A protein surface that mixes aromatic rings with basic side chains poses a double problem: a partner must cover the nonpolar faces while compensating the charged and polar groups it strips of water. La-related protein 1 presents such a site, built mostly from helices, and here the partner is an antibody Fv. All structures and binding outcomes below are computed predictions, with no measurements behind them.

The target, from isoform 2: MGSSHHHHHHSQELLKDYIKRQIEYYFSVDNLERDFFLRRKMDADGFLPITLIASFHRVQALTTDISLIFAALKDSKVVEIVDEKVRRREEPEKWPLPP

The starting Fv: VH: QVQLQESGPGLVAPSQSLSITCTVSGFSLEFESINWVRQPPGKGLEWLGMIAQGDITSYNSALKSRLSISKDNSKSQVFLKMNSLHTDDTARYYCARQGPSGGMYWGQGTTVTVSS VL: DIVLTQSPASLSASVGETVTITCRASGNLNNHLAWYQQKQGKSPQLLVYYASYLEDGVPSRFSGSGSGTQYSLKINSLQPDDFGSYYCQHDGLSVTFGGGTKLEIK

Computed backbone of the complex, before any changes:
């Protein structure tokens, strides 16, 4: 077995990748076309609070650490973070539903 | 269309193992969680466990030692295995896709009878 | 583990009545609660998710409410198709179901 530092770093990179891909899936066109709950919770600019995303069962199964979610999404080409909120980068205002 | 279909053995003897397959379509099995739930005749719903992204599993603690859930994303299939069957394991077995907000979308279920 | 206590366990009502089913939790659910209808011989069907949002296609006479440890499902103006069993469900790190409520025609 290698050093625990090496295994910790490798596992954390894999975990961040799982977190990123899970959240990017929620904001995928395929999901958003069907996911009226997410779209109803979006503000007019297409943002969802990161705390709401962190509360989802599948995200909680990966982590309860909000800062790790921020770190995982930092380099995403699919979503962007502004003021602790997350939205799809492309056409973000297309998806919100009227209240 | 989201669809889930369970396929199981119907009748199984006590002390044997149960294997049920859930075949899914209309969503990404890689990124979605699939739950297994059973319902004994005339009784309520009992959660057995789930599998999610990265083959991460969670099990009902009372049943954990007898359960194994796995999946094959390329075949769109999820597998439930339960060992050491007893007549109390007679139930309708369901697989269900869980949405991000927690709501479940259920298959039709398959009945398993454990009897000599 | 969260324990859900659903009440009443059974209920008789007439078409046109309004009924309320409650689900009490042993800890805060943060609105992660769903309601299902199950007709005899059929799979459960989602009615309400995240405590208060109706699933598409569910009639507006159904409504969910509550927060924290106390949640309710209200069915206004019961129709013949509404009779069956109802379950609440919490989806934390593990999943828990309430014991169910059987709604029968009077």
């Amino acid at each position: 077995m290698g050093s625990s530092h090496h295994h910790h770093h490798h596992s954390q990179e894999l975990l961040k990748d799982y977190i990123k891909r899970q959240i990017e899936y929620y904001f995928s066109v395929d999901n958003l076309e069907r996911d009226f709950f997410l779209r109803r919770k979006m503000d007019a600019d297409g943002f969802l609070p990161i705390t709401l995303i962190a509360s989802f069962h599948r995200v909680q199964a990966l982590t309860t650490d909000i800062s790790l979610i921020f770190a995982a999404l930092k380099d995403s080409k699919v979503v962007e973070i502004v003021d602790e909120k997350v939205r799809r980068r492309e056409e973000p205002e297309k998806w919100p539903l009227p209240p | 269309q989201v669809q889930l279909q369970e396929s199981g053995p119907g009748l199984v003897a006590p002390s044997q193992s149960l294997s049920i397959t859930c075949t899914v379509s209309g969503f990404s099995l890689e990124f979605e969680s699939i739950n297994w739930v059973r319902q004994p005749p005339g009784k309520g719903l009992e959660w057995l466990g789930m599998i999610a992204q990265g083959d991460i599993t969670s099990y009902n603690s009372a049943l954990k030692s007898r359960l194994s859930i796995s999946k094959d994303n390329s075949k769109s299939q999820v597998f439930l295995k339960m060992n050491s069957l007893h007549t109390d394991d007679t139930a309708r077995y369901y697989c269900a896709r869980q949405g991000p907000s927690g709501g479940m979308y259920w298959g039709q279920g398959t009945t398993v009878t454990v009897s000599s | 583990d969260i324990v859900l206590t659903q009440s009443p366990a059974s209920l008789s009502a007439s078409v046109g009545e309004t009924v309320t089913i409650t689900c009490r939790a042993s800890g805060n659910l943060n609105n992660h609660l769903a309601w299902y209808q199950q007709k005899q011989g059929k799979s459960p069907q989602l009615l309400v998710y995240y405590a208060s949002y109706l699933e598409d296609g569910v009639p507006s006479r159904f409504s969910g409410s509550g927060s924290g440890t106390q949640y309710s499902l209200k069915i206004n103006s019961l129709q013949p198709d509404d009779f069956g069993s109802y379950y609440c469900q919490h989806d934390g790190l593990s999943v828990t179901f309430g014991g169910g409520t059987k709604l029968e025609i009077k």

Numbering is sequential along each chain and follows no antibody scheme. Antibody residues are labelled heavy-chain or light-chain; unlabelled numbered residues are the target's. Each step mutates the incumbent, the best design so far.

The first step is heavy-chain Gln53→Phe in CDR-H2, where glutamine lies against Tyr18 and hydrogen-bonds to its backbone. Computationally, the variant binds more favorably than the starting design and becomes the incumbent. Phenylalanine contacts both Tyr18 and Arg21, and heavy-chain Ile56 now reaches Leu62. Broader packing plausibly outweighs the lost hydrogen bond.

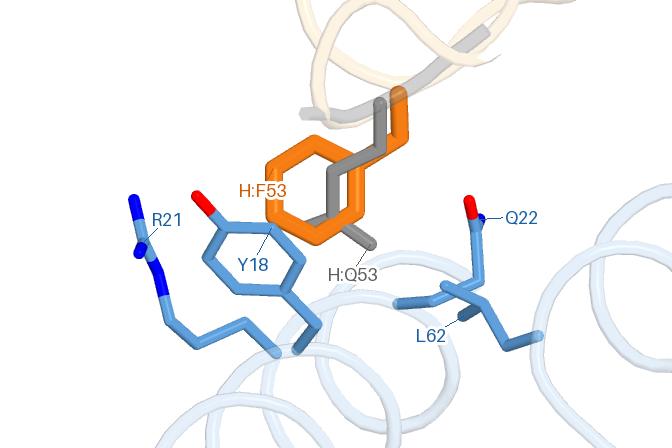
Heavy-chain Gln53→Phe, with the old side chain gray, the new one orange, and target Tyr18, Arg21, Gln22 and Leu62 blue. The close-ups each come from a single predicted structure, whose polar contacts are dashed; the text goes by what most predictions agree on, which may be fewer bonds.

Heavy-chain Gln98→Thr, in CDR-H3, replaces a residue that hydrogen-bonds to His57 and, through its backbone, to Arg58. The modelled interaction loses strength against the incumbent. Threonine only grazes Arg58, and is probably too short to reach His57.

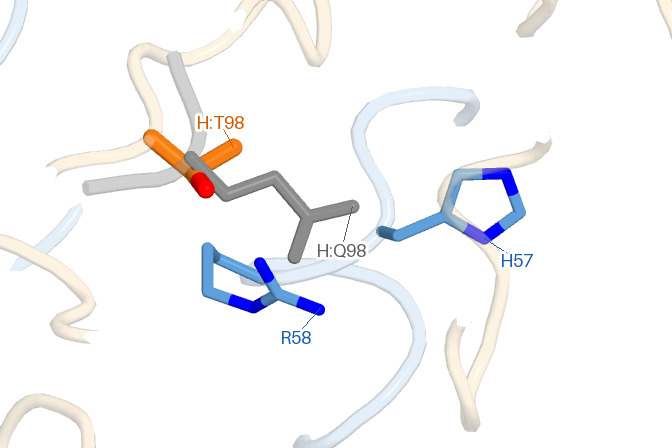
Heavy-chain Gln98→Thr beside His57 and Arg58.

Light-chain Tyr53→Lys, in CDR-L2, replaces a tyrosine that rests on Phe37 and Lys41 and hydrogen-bonds to the latter. With lysine installed, the Fv is predicted to be a far inferior binder. No reliable pose emerges, but losing the ring and placing positive charge near Lys41 could both contribute.

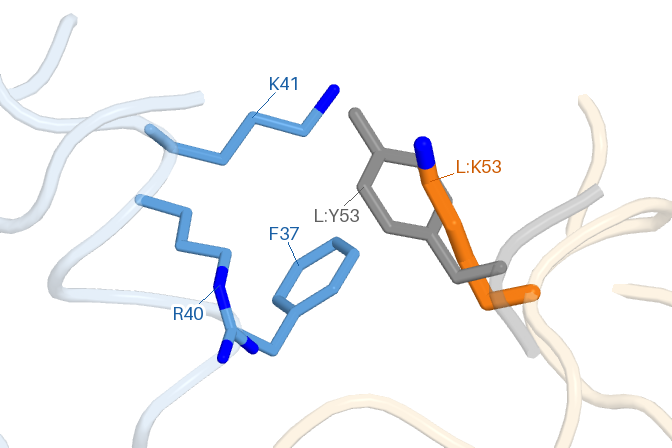
Light-chain Tyr53→Lys with Phe37, Arg40 and Lys41.

Light-chain His32→Thr alters a CDR-L1 residue that hydrogen-bonds to both the backbone and side chain of Ser55. The variant is expected to associate less readily than the incumbent. Threonine makes no persistent target contact, suggesting that it cannot span the gap.

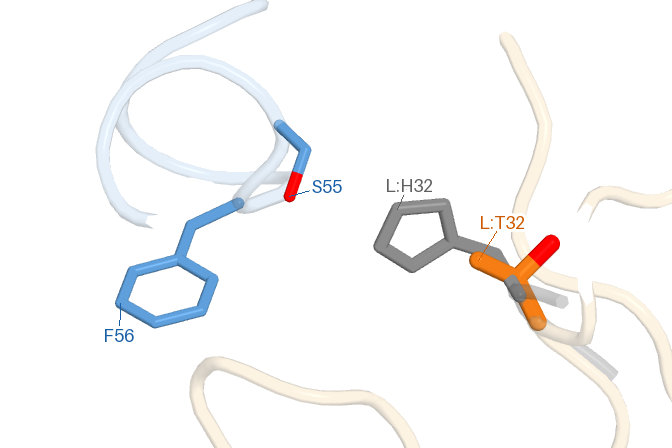
Light-chain His32→Thr near Ser55 and Phe56.

Heavy-chain Glu32→Tyr, in CDR-H1, replaces a glutamate that forms salt bridges with Arg34 and Arg58 and a hydrogen bond with Tyr25. The prediction classes the mutation as strongly affinity-reducing. The complex cannot be modelled with confidence; the likely cost is the loss of a countercharge for two arginines.

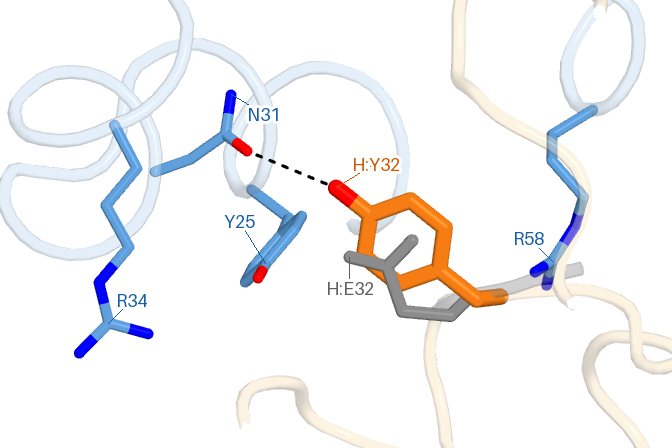
Heavy-chain Glu32→Tyr among Tyr25, Arg34 and Arg58.

Light-chain Tyr53→Trp revisits the tyrosine lying on Phe37 and Lys41. This variant is expected to fall short of the incumbent. Tryptophan keeps both neighbors and adds Arg40, but loses the hydrogen bond to Lys41, and some heavy-chain contacts lapse. Retained aromatic packing may explain why it costs less than lysine.

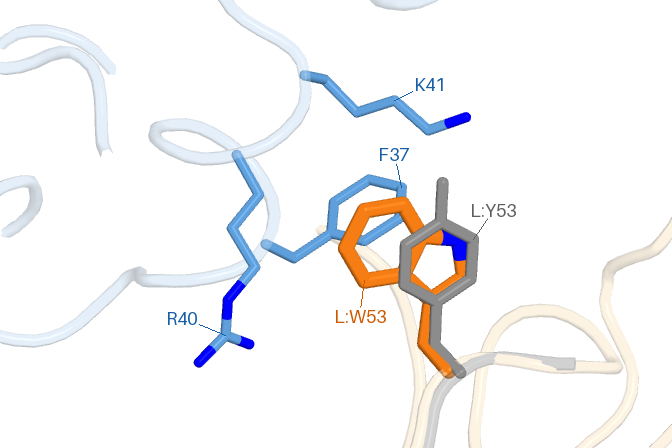
Light-chain Tyr53→Trp with Phe37, Arg40 and Lys41.

Light-chain Leu93→Tyr changes a CDR-L3 residue seated against Gln60 and Ala61. Computed binding compares unfavorably with the incumbent's. Tyrosine merely brushes His57 and Gln60, although light-chain Tyr50 gains contacts with Lys41 and Leu52. The flat ring apparently fits this patch less well than leucine.

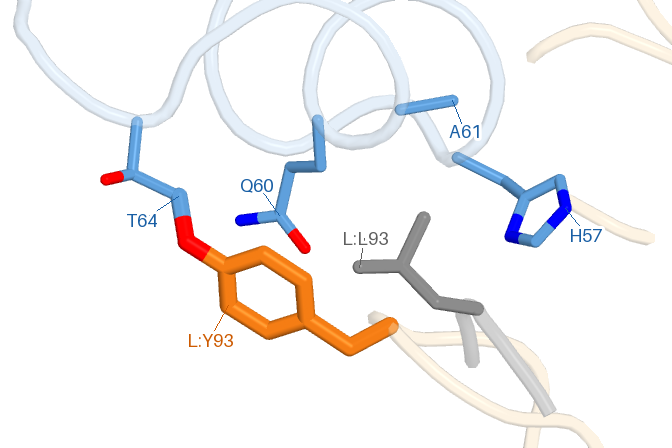
Light-chain Leu93→Tyr near His57, Gln60 and Ala61.

Heavy-chain Gly54→Tyr adds a side chain in CDR-H2, where glycine scarcely meets Tyr18. The predicted interaction loses much of its strength. Without a trustworthy pose the cause is uncertain, though the ring may crowd the loop or the target.

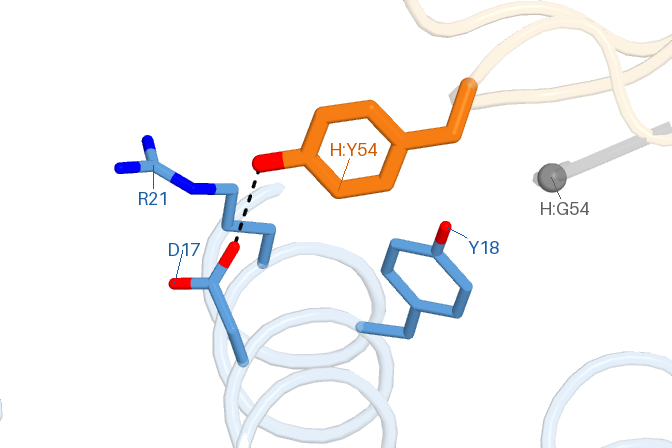
Heavy-chain Gly54→Tyr with Asp17, Tyr18 and Arg21.

Heavy-chain Glu32→Lys reverses the charge that engages Tyr25, Arg34 and Arg58. With this mutation, the Fv is predicted to be a much poorer binder. No dependable structure results, but the lost salt bridges offer the same explanation as for tyrosine, perhaps compounded by repulsion.

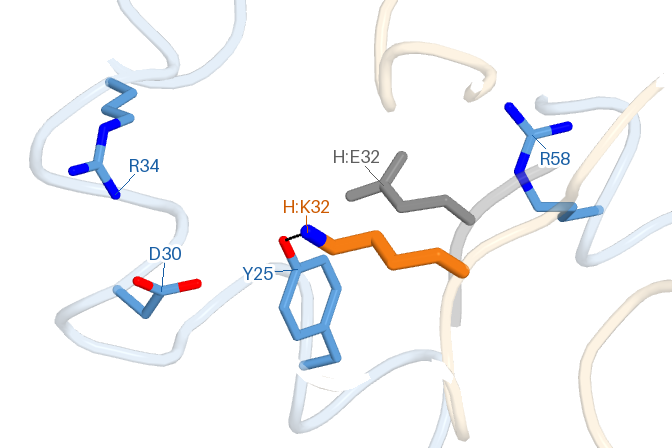
Heavy-chain Glu32→Lys among Tyr25, Arg34 and Arg58.

Heavy-chain Gly54→Arg returns to the glycine at the edge of Tyr18. In the model, the variant associates less readily than the incumbent. Arginine lies against Tyr18 and hydrogen-bonds to it, while heavy-chain Ile56 loses Leu62. That loss, or added positive charge near Arg21, may outweigh the new contact.

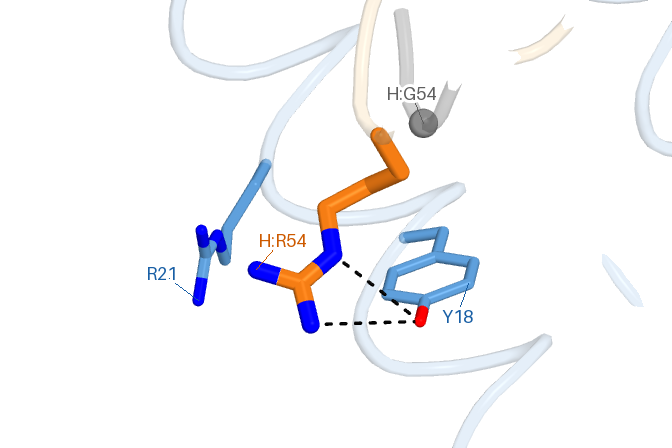
Heavy-chain Gly54→Arg beside Tyr18 and Arg21.

Light-chain His32→Glu puts an acid in place of the histidine bonded to Ser55. The mutation is predicted to reduce affinity. Glutamate hydrogen-bonds to His57 instead, and heavy-chain Gln98 loses its packing there. Both replacements at this position abandon Ser55, which suggests that this contact matters.

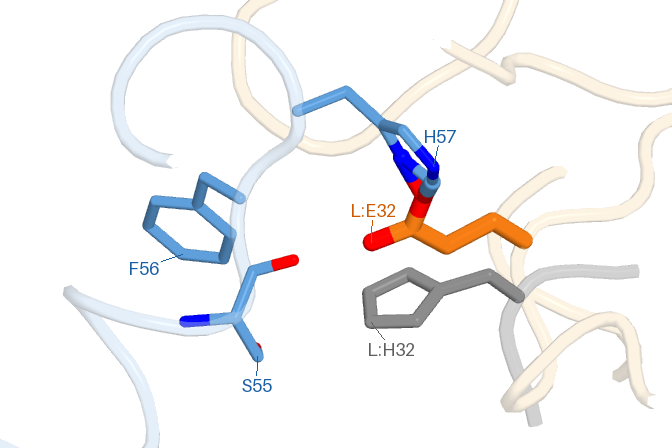
Light-chain His32→Glu with Ser55, Phe56 and His57.

Heavy-chain Pro100→Ser, in CDR-H3, replaces a proline resting against Tyr26 and Arg58. The variant is expected to surpass the incumbent by a wide margin, and takes its place. Serine keeps Tyr26, contacts Phe56 and hydrogen-bonds to Asp35, although hydrogen bonds to Arg58 and Lys41 lapse elsewhere. Proline has no hydrogen-bond donor, so supplying one for Asp35 is a likely source of the gain, perhaps helped by a freer backbone.

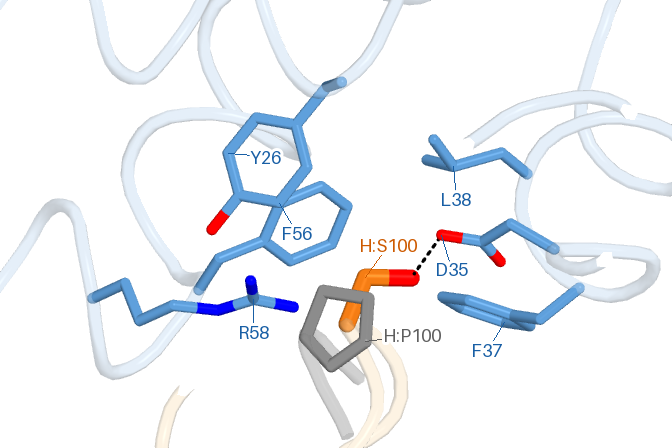
Heavy-chain Pro100→Ser among Tyr26, Asp35, Phe56 and Arg58.

Heavy-chain Gly54→Leu places an aliphatic group where glycine just skims Tyr18. Computationally, it binds comparably to the incumbent, which stays. Leucine settles against Tyr18 without evident benefit. The position can evidently hold a side chain in this background, but none of those tried improves on glycine.

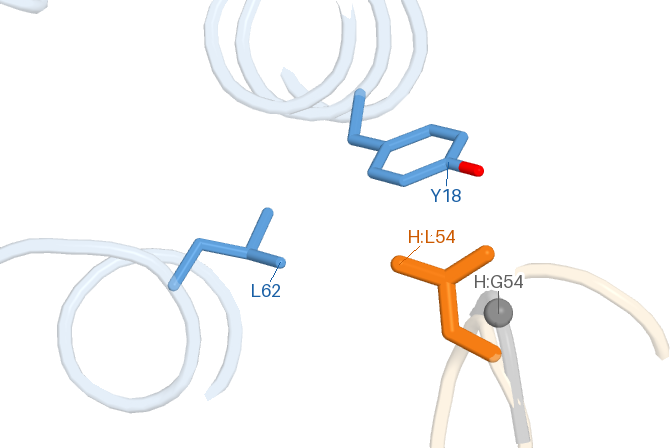
Heavy-chain Gly54→Leu with Tyr18 and Leu62.

Heavy-chain Phe53→Trp enlarges the ring that contacts Tyr18 and Arg21. The modelled interaction weakens sharply, and the Fv cannot be placed with confidence. A space that favors phenylalanine over glutamine may be too tight for an indole.

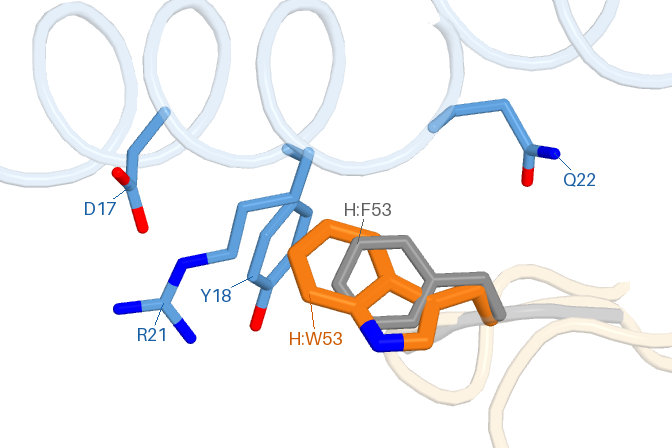
Heavy-chain Phe53→Trp near Tyr18, Arg21 and Gln22.

Heavy-chain Ser28→Pro changes a CDR-H1 residue in marginal contact with Tyr25. With proline installed, the Fv is predicted to be an equivalent binder, and the mutation is not kept. Proline rests on Tyr25 and heavy-chain Phe53 reaches Gln22, but these contacts seem to add little.

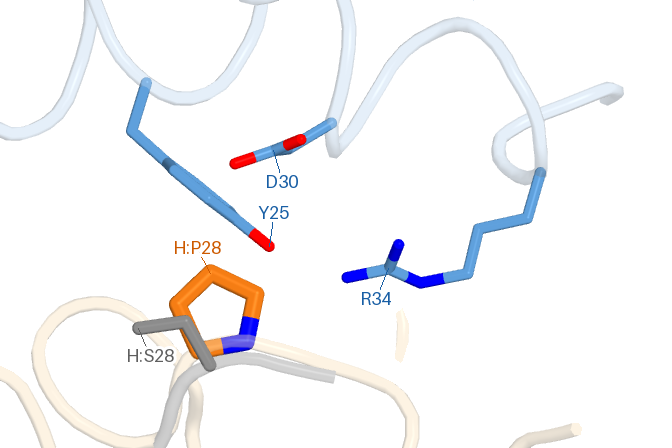
Heavy-chain Ser28→Pro with Tyr25, Asp30 and Arg34.

Light-chain Tyr49→Glu alters a framework residue lying against Phe37. The variant is expected to associate about as readily as the incumbent, which is retained. Glutamate still touches Phe37, and light-chain His32 gains a hydrogen bond to the Ser55 backbone. A ring appears dispensable here.

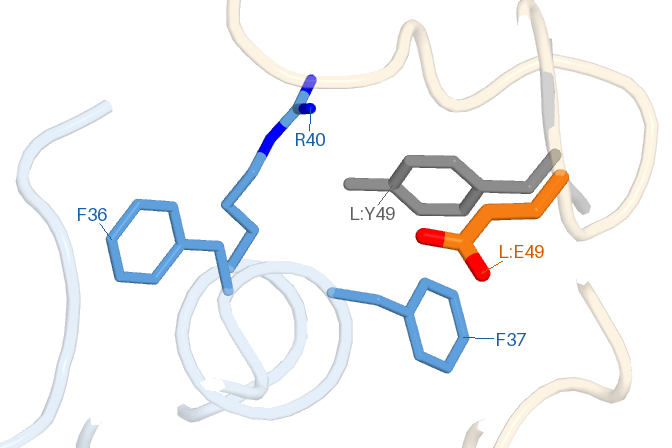
Light-chain Tyr49→Glu beside Phe36, Phe37 and Arg40.

Heavy-chain Ala52→Met lengthens a CDR-H2 residue that hardly reaches Arg58. The prediction classes the mutation as affinity-enhancing, and it is carried forward. Methionine lies across His57, Arg58 and Ala61, and heavy-chain Met50 also meets His57. The flexible side chain probably fills space that alanine leaves empty.

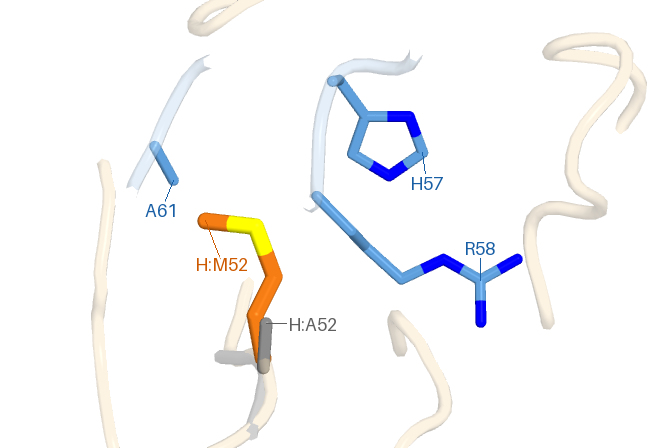
Heavy-chain Ala52→Met with His57, Arg58 and Ala61.

The best design overall is heavy-chain Ala52→Met/Gln53→Phe/Pro100→Ser, with the light chain unchanged. Its interface is modelled with confidence, and it is predicted to bind far better than the starting Fv.

Its sequence: VH: QVQLQESGPGLVAPSQSLSITCTVSGFSLEFESINWVRQPPGKGLEWLGMIMFGDITSYNSALKSRLSISKDNSKSQVFLKMNSLHTDDTARYYCARQGSSGGMYWGQGTTVTVSS VL: DIVLTQSPASLSASVGETVTITCRASGNLNNHLAWYQQKQGKSPQLLVYYASYLEDGVPSRFSGSGSGTQYSLKINSLQPDDFGSYYCQHDGLSVTFGGGTKLEIK

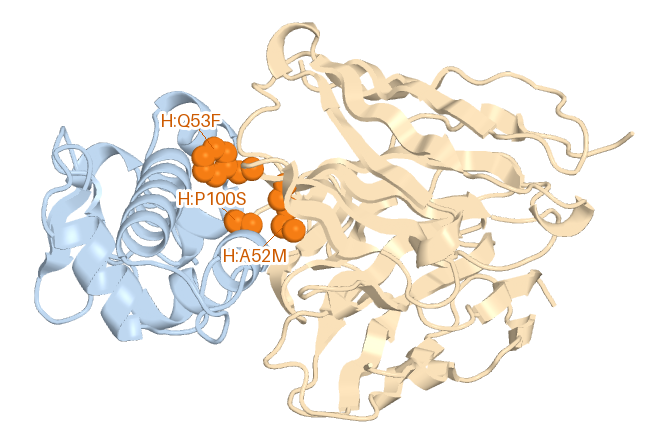
The final complex, with the target pale blue, the Fv pale orange and the side chains of heavy-chain Ala52→Met/Gln53→Phe/Pro100→Ser as orange spheres.

Against this target, the predictions favor precisely placed polar groups: an acid at heavy-chain 32 for Arg34 and Arg58, a small hydrogen-bond donor at heavy-chain 100 for Asp35, glutamine at heavy-chain 98 for His57, and histidine at light-chain 32 for Ser55. Around these they favor packing groups of matched size: phenylalanine at heavy-chain 53 against Tyr18 and Arg21, methionine at heavy-chain 52 across His57, Arg58 and Ala61, leucine at light-chain 93 against Gln60 and Ala61, and tyrosine at light-chain 53 beside Arg40 and Lys41.

Heavy-chain 28 and light-chain 49 each tolerate the replacement tried. The predictions disfavor removing the acid that serves both arginines, shortening the polar side chains that reach His57 and Ser55, and adding positive charge near the target's basic residues. They also disfavor tryptophan at position 53 of either chain, and tyrosine at heavy-chain 54 or light-chain 93.